Target, an Hpt domain-containing protein from Maritalea: MANAASRVVQKSTGHTSEGHERWIDLVFLGRQTMGNKSLEIEILKLFRSQLDIHLSQLAHLEDDTQLRVRLHTIKGAAHGVGAIEVGQLAAKAEKELLDTGHVQPSAMNRLRYAVQQTSDFIGELLTTK

Starting minibinder, 73 residues: MSEEEKIERLLEEIERDALEVVKEMFKIVERSLSERGEEVTEEHLRFPDEYYKGMKKSAEELIEELRRRMRRR

Co-folded model of the target and the binder:
Amino acid sequence: MANAASRVVQKSTGHTSEGHERWIDLVFLGRQTMGNKSLEIEILKLFRSQLDIHLSQLAHLEDDTQLRVRLHTIKGAAHGVGAIEVGQLAAKAEKELLDTGHVQPSAMNRLRYAVQQTSDFIGELLTTK
Amino acid sequence: MSEEEKIERLLEEIERDALEVVKEMFKIVERSLSERGEEVTEEHLRFPDEYYKGMKKSAEELIEELRRRMRRR
């Protein structure tokens, strides 16, 4: 069975003012929800709320186990809905933690930024519909 | 807490989080279709089902990698 969380090819189209498929690959998500737009909207609402929870939990970590849980969960959730950049950055941070026992602040900052941008992007999508 | 106990708790927490999300997804599917007068089919449940299977498989892979690294020390 092909895993929908497998690598999604990033499209480089140039200009950023037209929206960013790197935050959510809507073609992928639409395929996964079989074109059911109502379901797609509700899944995006759920994912956005989960991103807000993840950001809060990343700010209040107590130990490395909690960090591993959080990074793994973010990675898997992102891959499930097509959140390419969040998924890639969470995976890189998870690998750094596995390899070195630490995650550099810059890697965490990039992840937090992508999570915030993705949440904002979803919010914009929901208000234009 | 031993390292094996930390790994077991890691798996438990990941699975618990994944189940909560999947339960919300099932509720969303049922509500969305009921509001449209549509019945839930197995195709509608494919997304949450594949989401859960993917989260579970990746959690198992992470756990195996952590155990492998502990033995290679």

The site is mostly helical, and the binder lays two helices across it. Binder helix 1 runs from target R68, V69 and R70 to target L46, E42 and S38. Helix 2 returns from the target's M34 loop, crosses target G80, G76 and H72, and ends beside target L98 and D99.

All structures here are computed rather than measured, as is every verdict on whether a mutation helps, hurts or preserves binding. Each design is made from the parent, meaning the best design so far, and compared with it.

## Design 1: R36K, E50L, R69K

Predicted effect on affinity of R36K, E50L and R69K together: detrimental. On binder helix 2, R69 rests against target L98, hydrogen-bonds to its backbone and forms a salt bridge with target D99. Lysine keeps the interactions with L98 but loses the bridge, and elsewhere binder S58 loses its hydrogen bond to target H72.

Little comes back in exchange: binder K36 only grazes target N36 and S38, and binder L50 only grazes target Q32. The lost polar contacts may explain the decline, but no single mutation can be blamed. The starting design remains the parent.

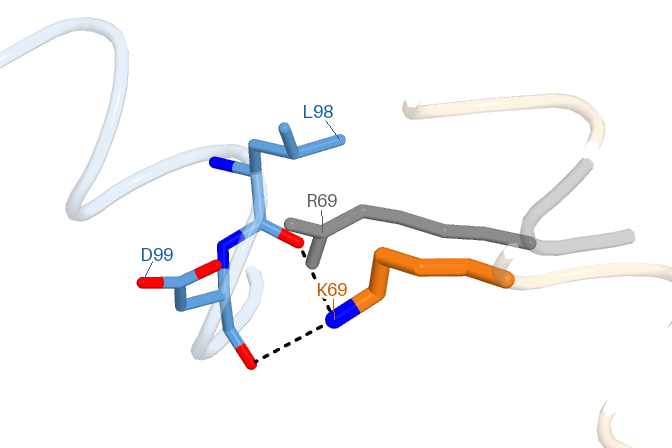
R69K beside target L98 and D99, with the old side chain in gray, the new one in orange and target residues in blue. Each close-up shows one of several predicted models, with close polar atoms joined by dashes; some don't hold up in repeat predictions, and the text doesn't count them.

## Design 2: L10H, D17W, E43W

The variant assessed here carries L10H, D17W and E43W, and its predicted binding is far weaker than the parent's. In the parent, binder L10 lies against target R68 and V69, binder D17 pairs with target R70, and binder E43 touches target M34.

The variant cannot be placed reliably on the target, so its contacts are unknown. It makes a hydrophobic contact residue more polar, removes a salt-bridging charge and adds two bulky rings, any of which could be costly. None of the mutations is kept.

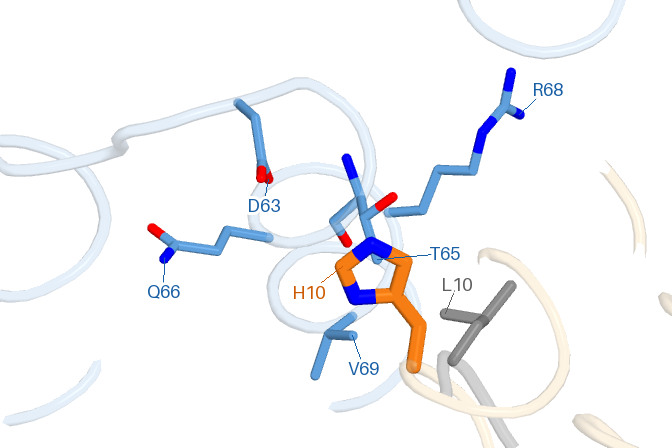
L10H, with the variant overlaid on the parent's pose, near target T65, R68 and V69.

## Design 3: R69V

The R69V variant shows poorer predicted binding. Valine cannot make the arginine's salt bridge to target D99 or its hydrogen bond to the backbone of target L98, and it scarcely reaches L98 at all. New contacts from binder L62 to target E94 and from binder E65 to target L98 do not make up the difference. A short, beta-branched side chain probably lacks the reach for this spot, and it is also less suited to a helix. The parent keeps R69.

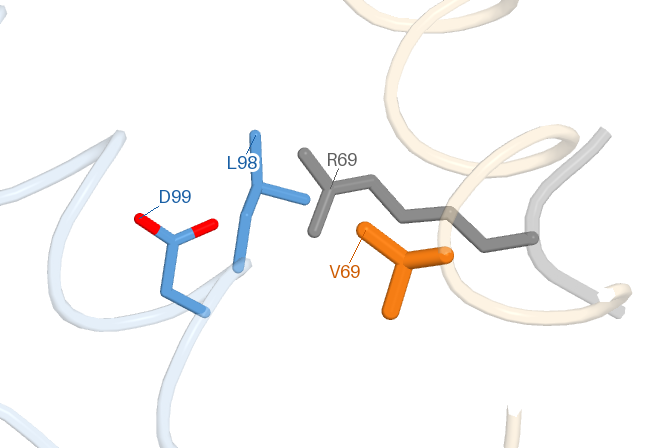
R69V beside target L98 and D99.

## Design 4: G54Y

The expected effect of G54Y is that binding gets stronger. Binder G54, on helix 2, has no lasting contact with the target, whereas the tyrosine lies against target G76 and H79. A glycine in a target helix leaves an open patch of surface, and a flat aromatic ring is a plausible way to cover it.

The surrounding interface also shifts. Binder R9 gains a salt bridge with target D63 and a contact with target T65, and binder E65 meets target L98. Meanwhile, binder V29 loses touch with target L39, binder F47 with target L29, and binder Y51 with target A77. The benefit may therefore reflect some resettling as well as the ring itself. G54Y is carried forward.

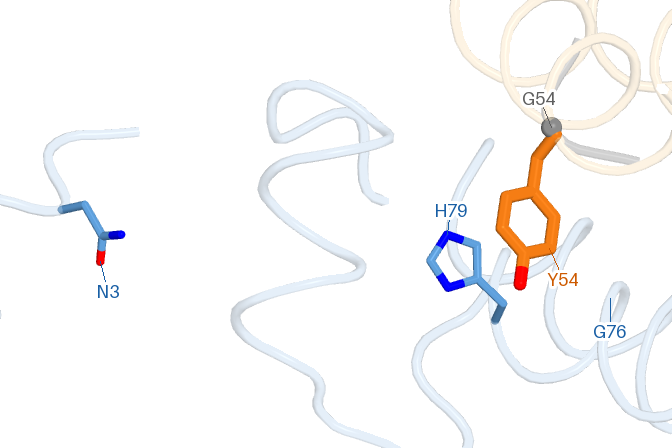
G54Y with target G76 and H79.

## Design 5: D17E

Expected effect on affinity of D17E: beneficial. On binder helix 1, D17 already forms a salt bridge with target R70. Glutamate preserves it and adds a hydrogen bond to target T73. The extra methylene seems to let the same charge reach both partners, and glutamate is generally more comfortable in a helix than aspartate. D17E joins G54Y in the parent.

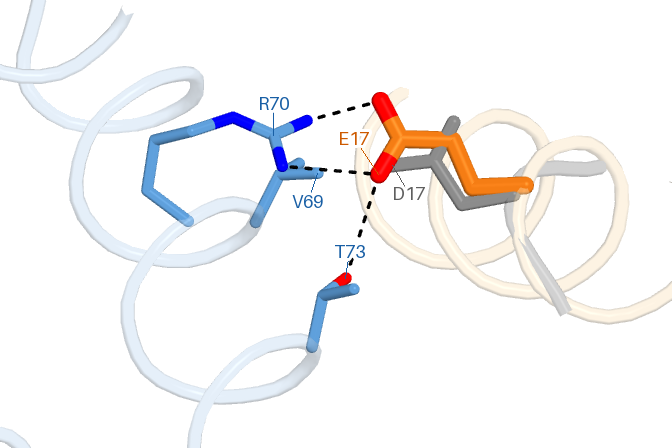
D17E with target V69, R70 and T73.

## Design 6: E20I

Here the E20I variant is assessed, and its computed binding is on par with the parent's. Position 20 is on binder helix 1, and neither glutamate nor isoleucine makes a persistent contact from it. Added hydrophobic surface presumably earns nothing when there is no target surface to bury it against. The mutation is not kept.

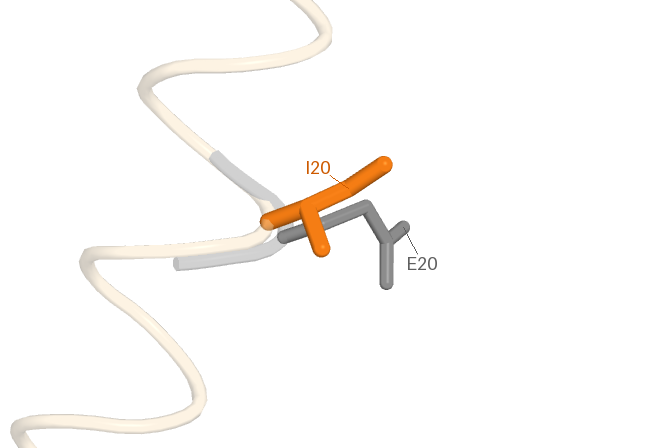
E20I, with no target residue near enough to be drawn.

## Design 7: R46E, F47I, L62F

The variant with R46E, F47I and L62F shows much poorer predicted binding. All three positions are on binder helix 2 and touch the target in the parent: R46 meets target M34, F47 sits among target Q32, I43 and G80, and L62 lies against target H72, E94 and L98.

No trustworthy arrangement of the complex emerges for the variant. Reversing a charge, removing a ring from one packed site and adding a ring to another could each be disruptive, and their effects cannot be separated. The parent stands.

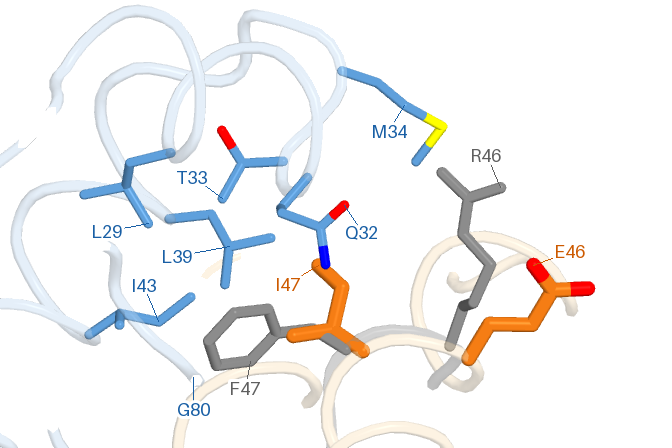
F47I and R46E near target Q32, M34, I43 and G80.

## Design 8: F47W

The predicted effect of F47W is that binding gets neither stronger nor weaker. Binder F47 contacts target Q32, I43 and G80. Tryptophan stays against I43 and trades the other packing for a hydrogen bond to the backbone of target G80, which its ring NH can donate. The site appears to accept either aromatic side chain, with gains and losses roughly balanced. The parent keeps F47.

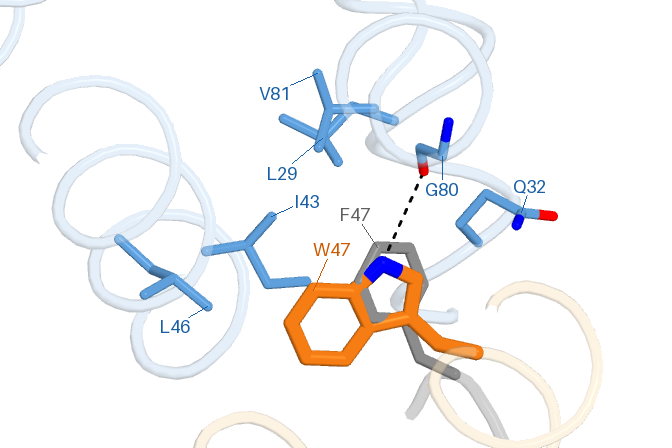
F47W among target Q32, I43, L46 and G80.

## Design 9: R46K

Effect on affinity of R46K: none expected. Binder R46 leans on M34 in the target's loop, while lysine keeps the positive charge but has no stable contact. Since that contact disappears at no clear cost, it is probably peripheral. The parent is unchanged.

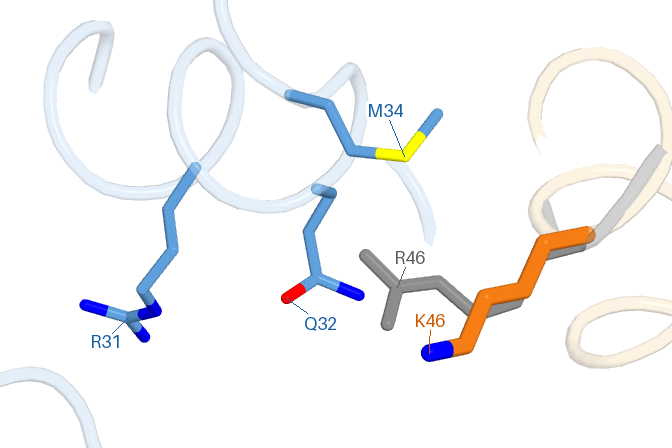
R46K near target R31, Q32 and M34.

## Design 10: I28Y

It is I28Y that is assessed here, and its modelled binding is far weaker than the parent's. On binder helix 1, I28 fits against target E42 and L46. Tyrosine touches the same residues, so the contacts alone do not explain the large loss. One possibility is that the space between the helices suits a compact aliphatic group and accommodates a long ring with a polar tip only under strain. I28 stays.

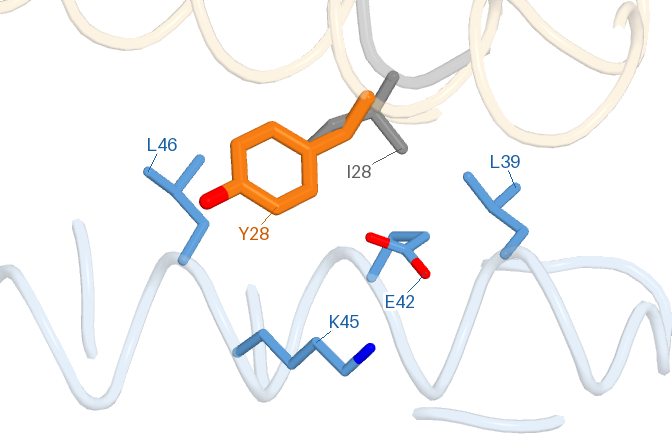
I28Y with target L39, E42, K45 and L46.

## Design 11: E13L, S32V, F47W

The variant with E13L, S32V and F47W shows better predicted binding. On binder helix 1, L13 touches target V69 as the glutamate did, now matching a nonpolar side chain to a nonpolar partner. Binder V32 gives up the serine's hydrogen bond to target S38 and instead nestles against target S38, L39 and E42. On helix 2, W47 retains the contact with target I43 but not those with target Q32 and G80.

F47W alone is neutral on this same parent in design 8, which points toward the added hydrophobic packing on helix 1. Neither E13L nor S32V is tested alone, however, and the tryptophan could act differently in their company. All three are carried forward.

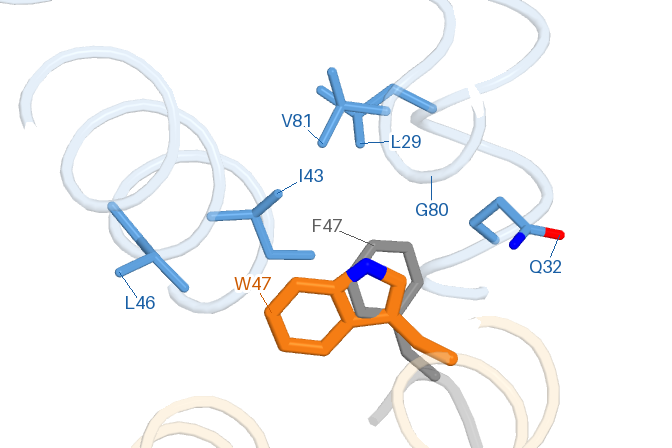
F47W in the triple mutant, among target Q32, I43, L46 and G80.

## Design 12: E24Q

E24Q is expected to leave binding about where it is. On binder helix 1, both glutamate and glutamine only brush target L46, so the charge seems to matter little. Binder W47 picks up a hydrogen bond to the backbone of target G80, which, as in design 8, comes with no clear benefit. The mutation is not kept.

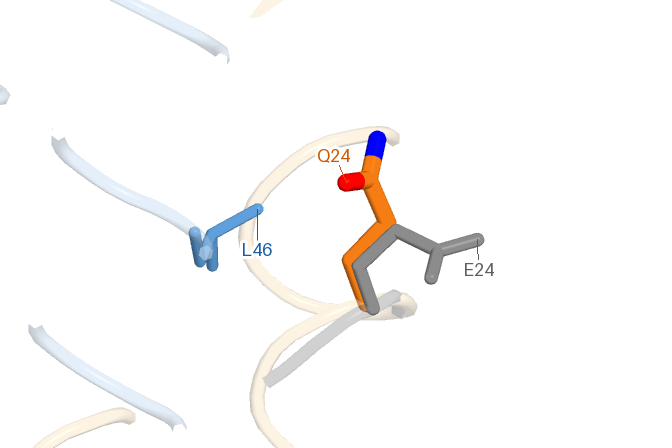
E24Q beside target L46.

## Design 13: L10F, E43K, R69E

Effect on affinity of L10F, E43K and R69E together: none expected. Binder F10 keeps the leucine's contacts with target R68 and V69 and exchanges target T65 for H72. Binder M55 and A59 also settle against target H72 as binder L62 leaves it, and binder R9 meets target T65. Binder K43 touches target M34 just as the glutamate does, suggesting that this contact depends little on charge.

Binder E69 loses the arginine's hold on target L98 and D99. It also replaces one unfavorable pairing, a positive charge near target K95, with another, a negative charge near target D99. Either gains elsewhere offset this, or position 69 matters less than its contacts suggest. The parent stays as it is.

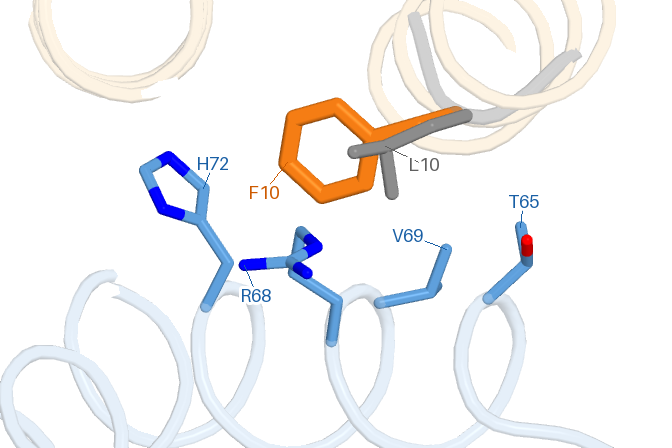
L10F with target T65, R68, V69 and H72.

## Design 14: L10P

The variant under assessment is L10P, and its predicted binding is weaker than the parent's. Binder L10 contacts target T65, R68 and V69. Proline keeps T65 and R68 but loses V69, and a new contact between binder L62 and target R68 does not compensate. Proline also lacks the backbone NH used in helical hydrogen bonding, so the cost may combine lost packing with a disturbed helix 1. L10 is retained.

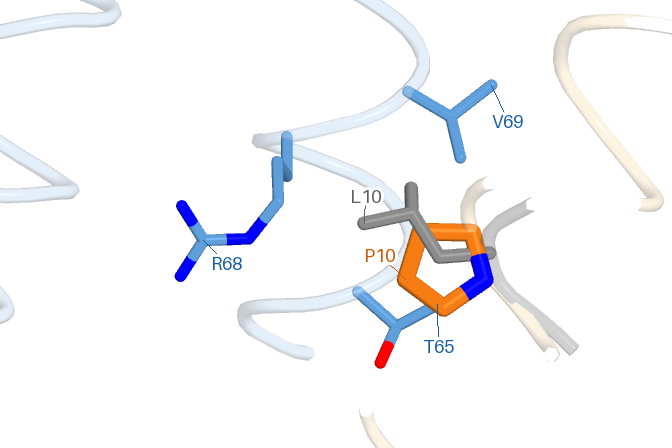
L10P with target T65, R68 and V69.

## Design 15: S2T

The S2T variant shows essentially unchanged binding in the prediction. Position 2 lies in the loop at the binder's N terminus, where neither serine nor threonine engages the target. Binder R69 gains some packing against target D99, with no evident consequence. The mutation is not kept.

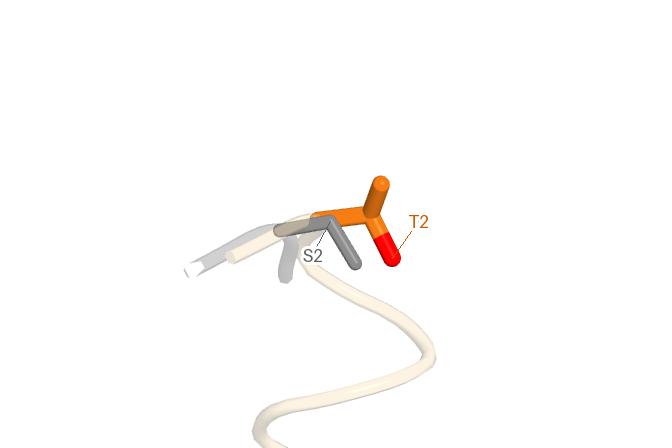
S2T, with no target residue close enough to appear.

## Design 16: R69L

The expected effect of R69L is that binding gets neither stronger nor weaker. Leucine gives up the salt bridge to target D99 and the hydrogen bond to the backbone of target L98. It still lies against L98, though, and it removes the positive charge near target K95.

Set beside the valine of design 3, this suggests that reaching target L98 is useful and the salt bridge dispensable. The inference is tentative: the parents differ, and amid other mutations binder K69 keeps that contact in a poorer design while E69 loses it in a neutral one. R69L is not kept.

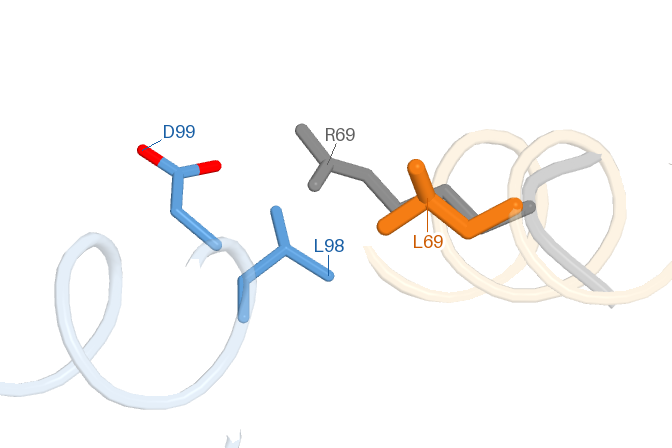
R69L beside target L98 and D99.

## The resulting binder

The best design overall is design 11: MSEEEKIERLLELIEREALEVVKEMFKIVERVLSERGEEVTEEHLRWPDEYYKYMKKSAEELIEELRRRMRRR

It differs from the start by E13L, D17E, S32V, F47W and G54Y. Its predicted binding is far better than that of the starting design, and its interface is modelled with confidence.

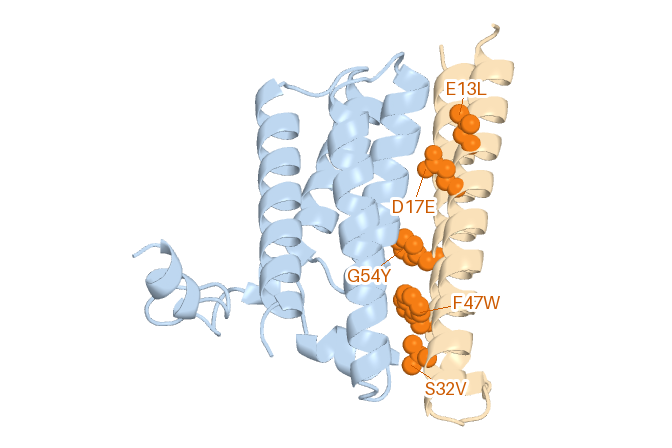
The whole final complex, with the target in pale blue, the binder in pale orange and the side chains that differ from the start as orange spheres.

## What this target wants

On binder helix 1, the predictions favor nonpolar side chains at positions 10, 13 and 14, gathered around target V69, followed by a glutamate at 17 long enough to reach both target R70 and T73. Farther along, they favor compact aliphatic residues: isoleucine at 28 against target E42 and L46, and valine at 32 against target S38, L39 and E42. Binder R31 adds a salt bridge to target E42. The support for binder L13 and V32 comes only from a combined change.

On helix 2, they favor tyrosine at 54 over target G76 and H79, and either phenylalanine or tryptophan at 47 against target I43. Binder S58, A59 and L62 engage target H72, though none is tested alone. At 69, beside target L98, arginine and leucine serve about equally. The substitutions tried singly at binder positions 2, 20, 24 and 46 make little difference.

The predictions argue most strongly against tyrosine at 28, and also against proline at 10 and valine at 69. Three combinations are disfavored without an identified culprit: R36K with E50L and R69K, and, far more heavily, L10H with D17W and E43W, and R46E with F47I and L62F.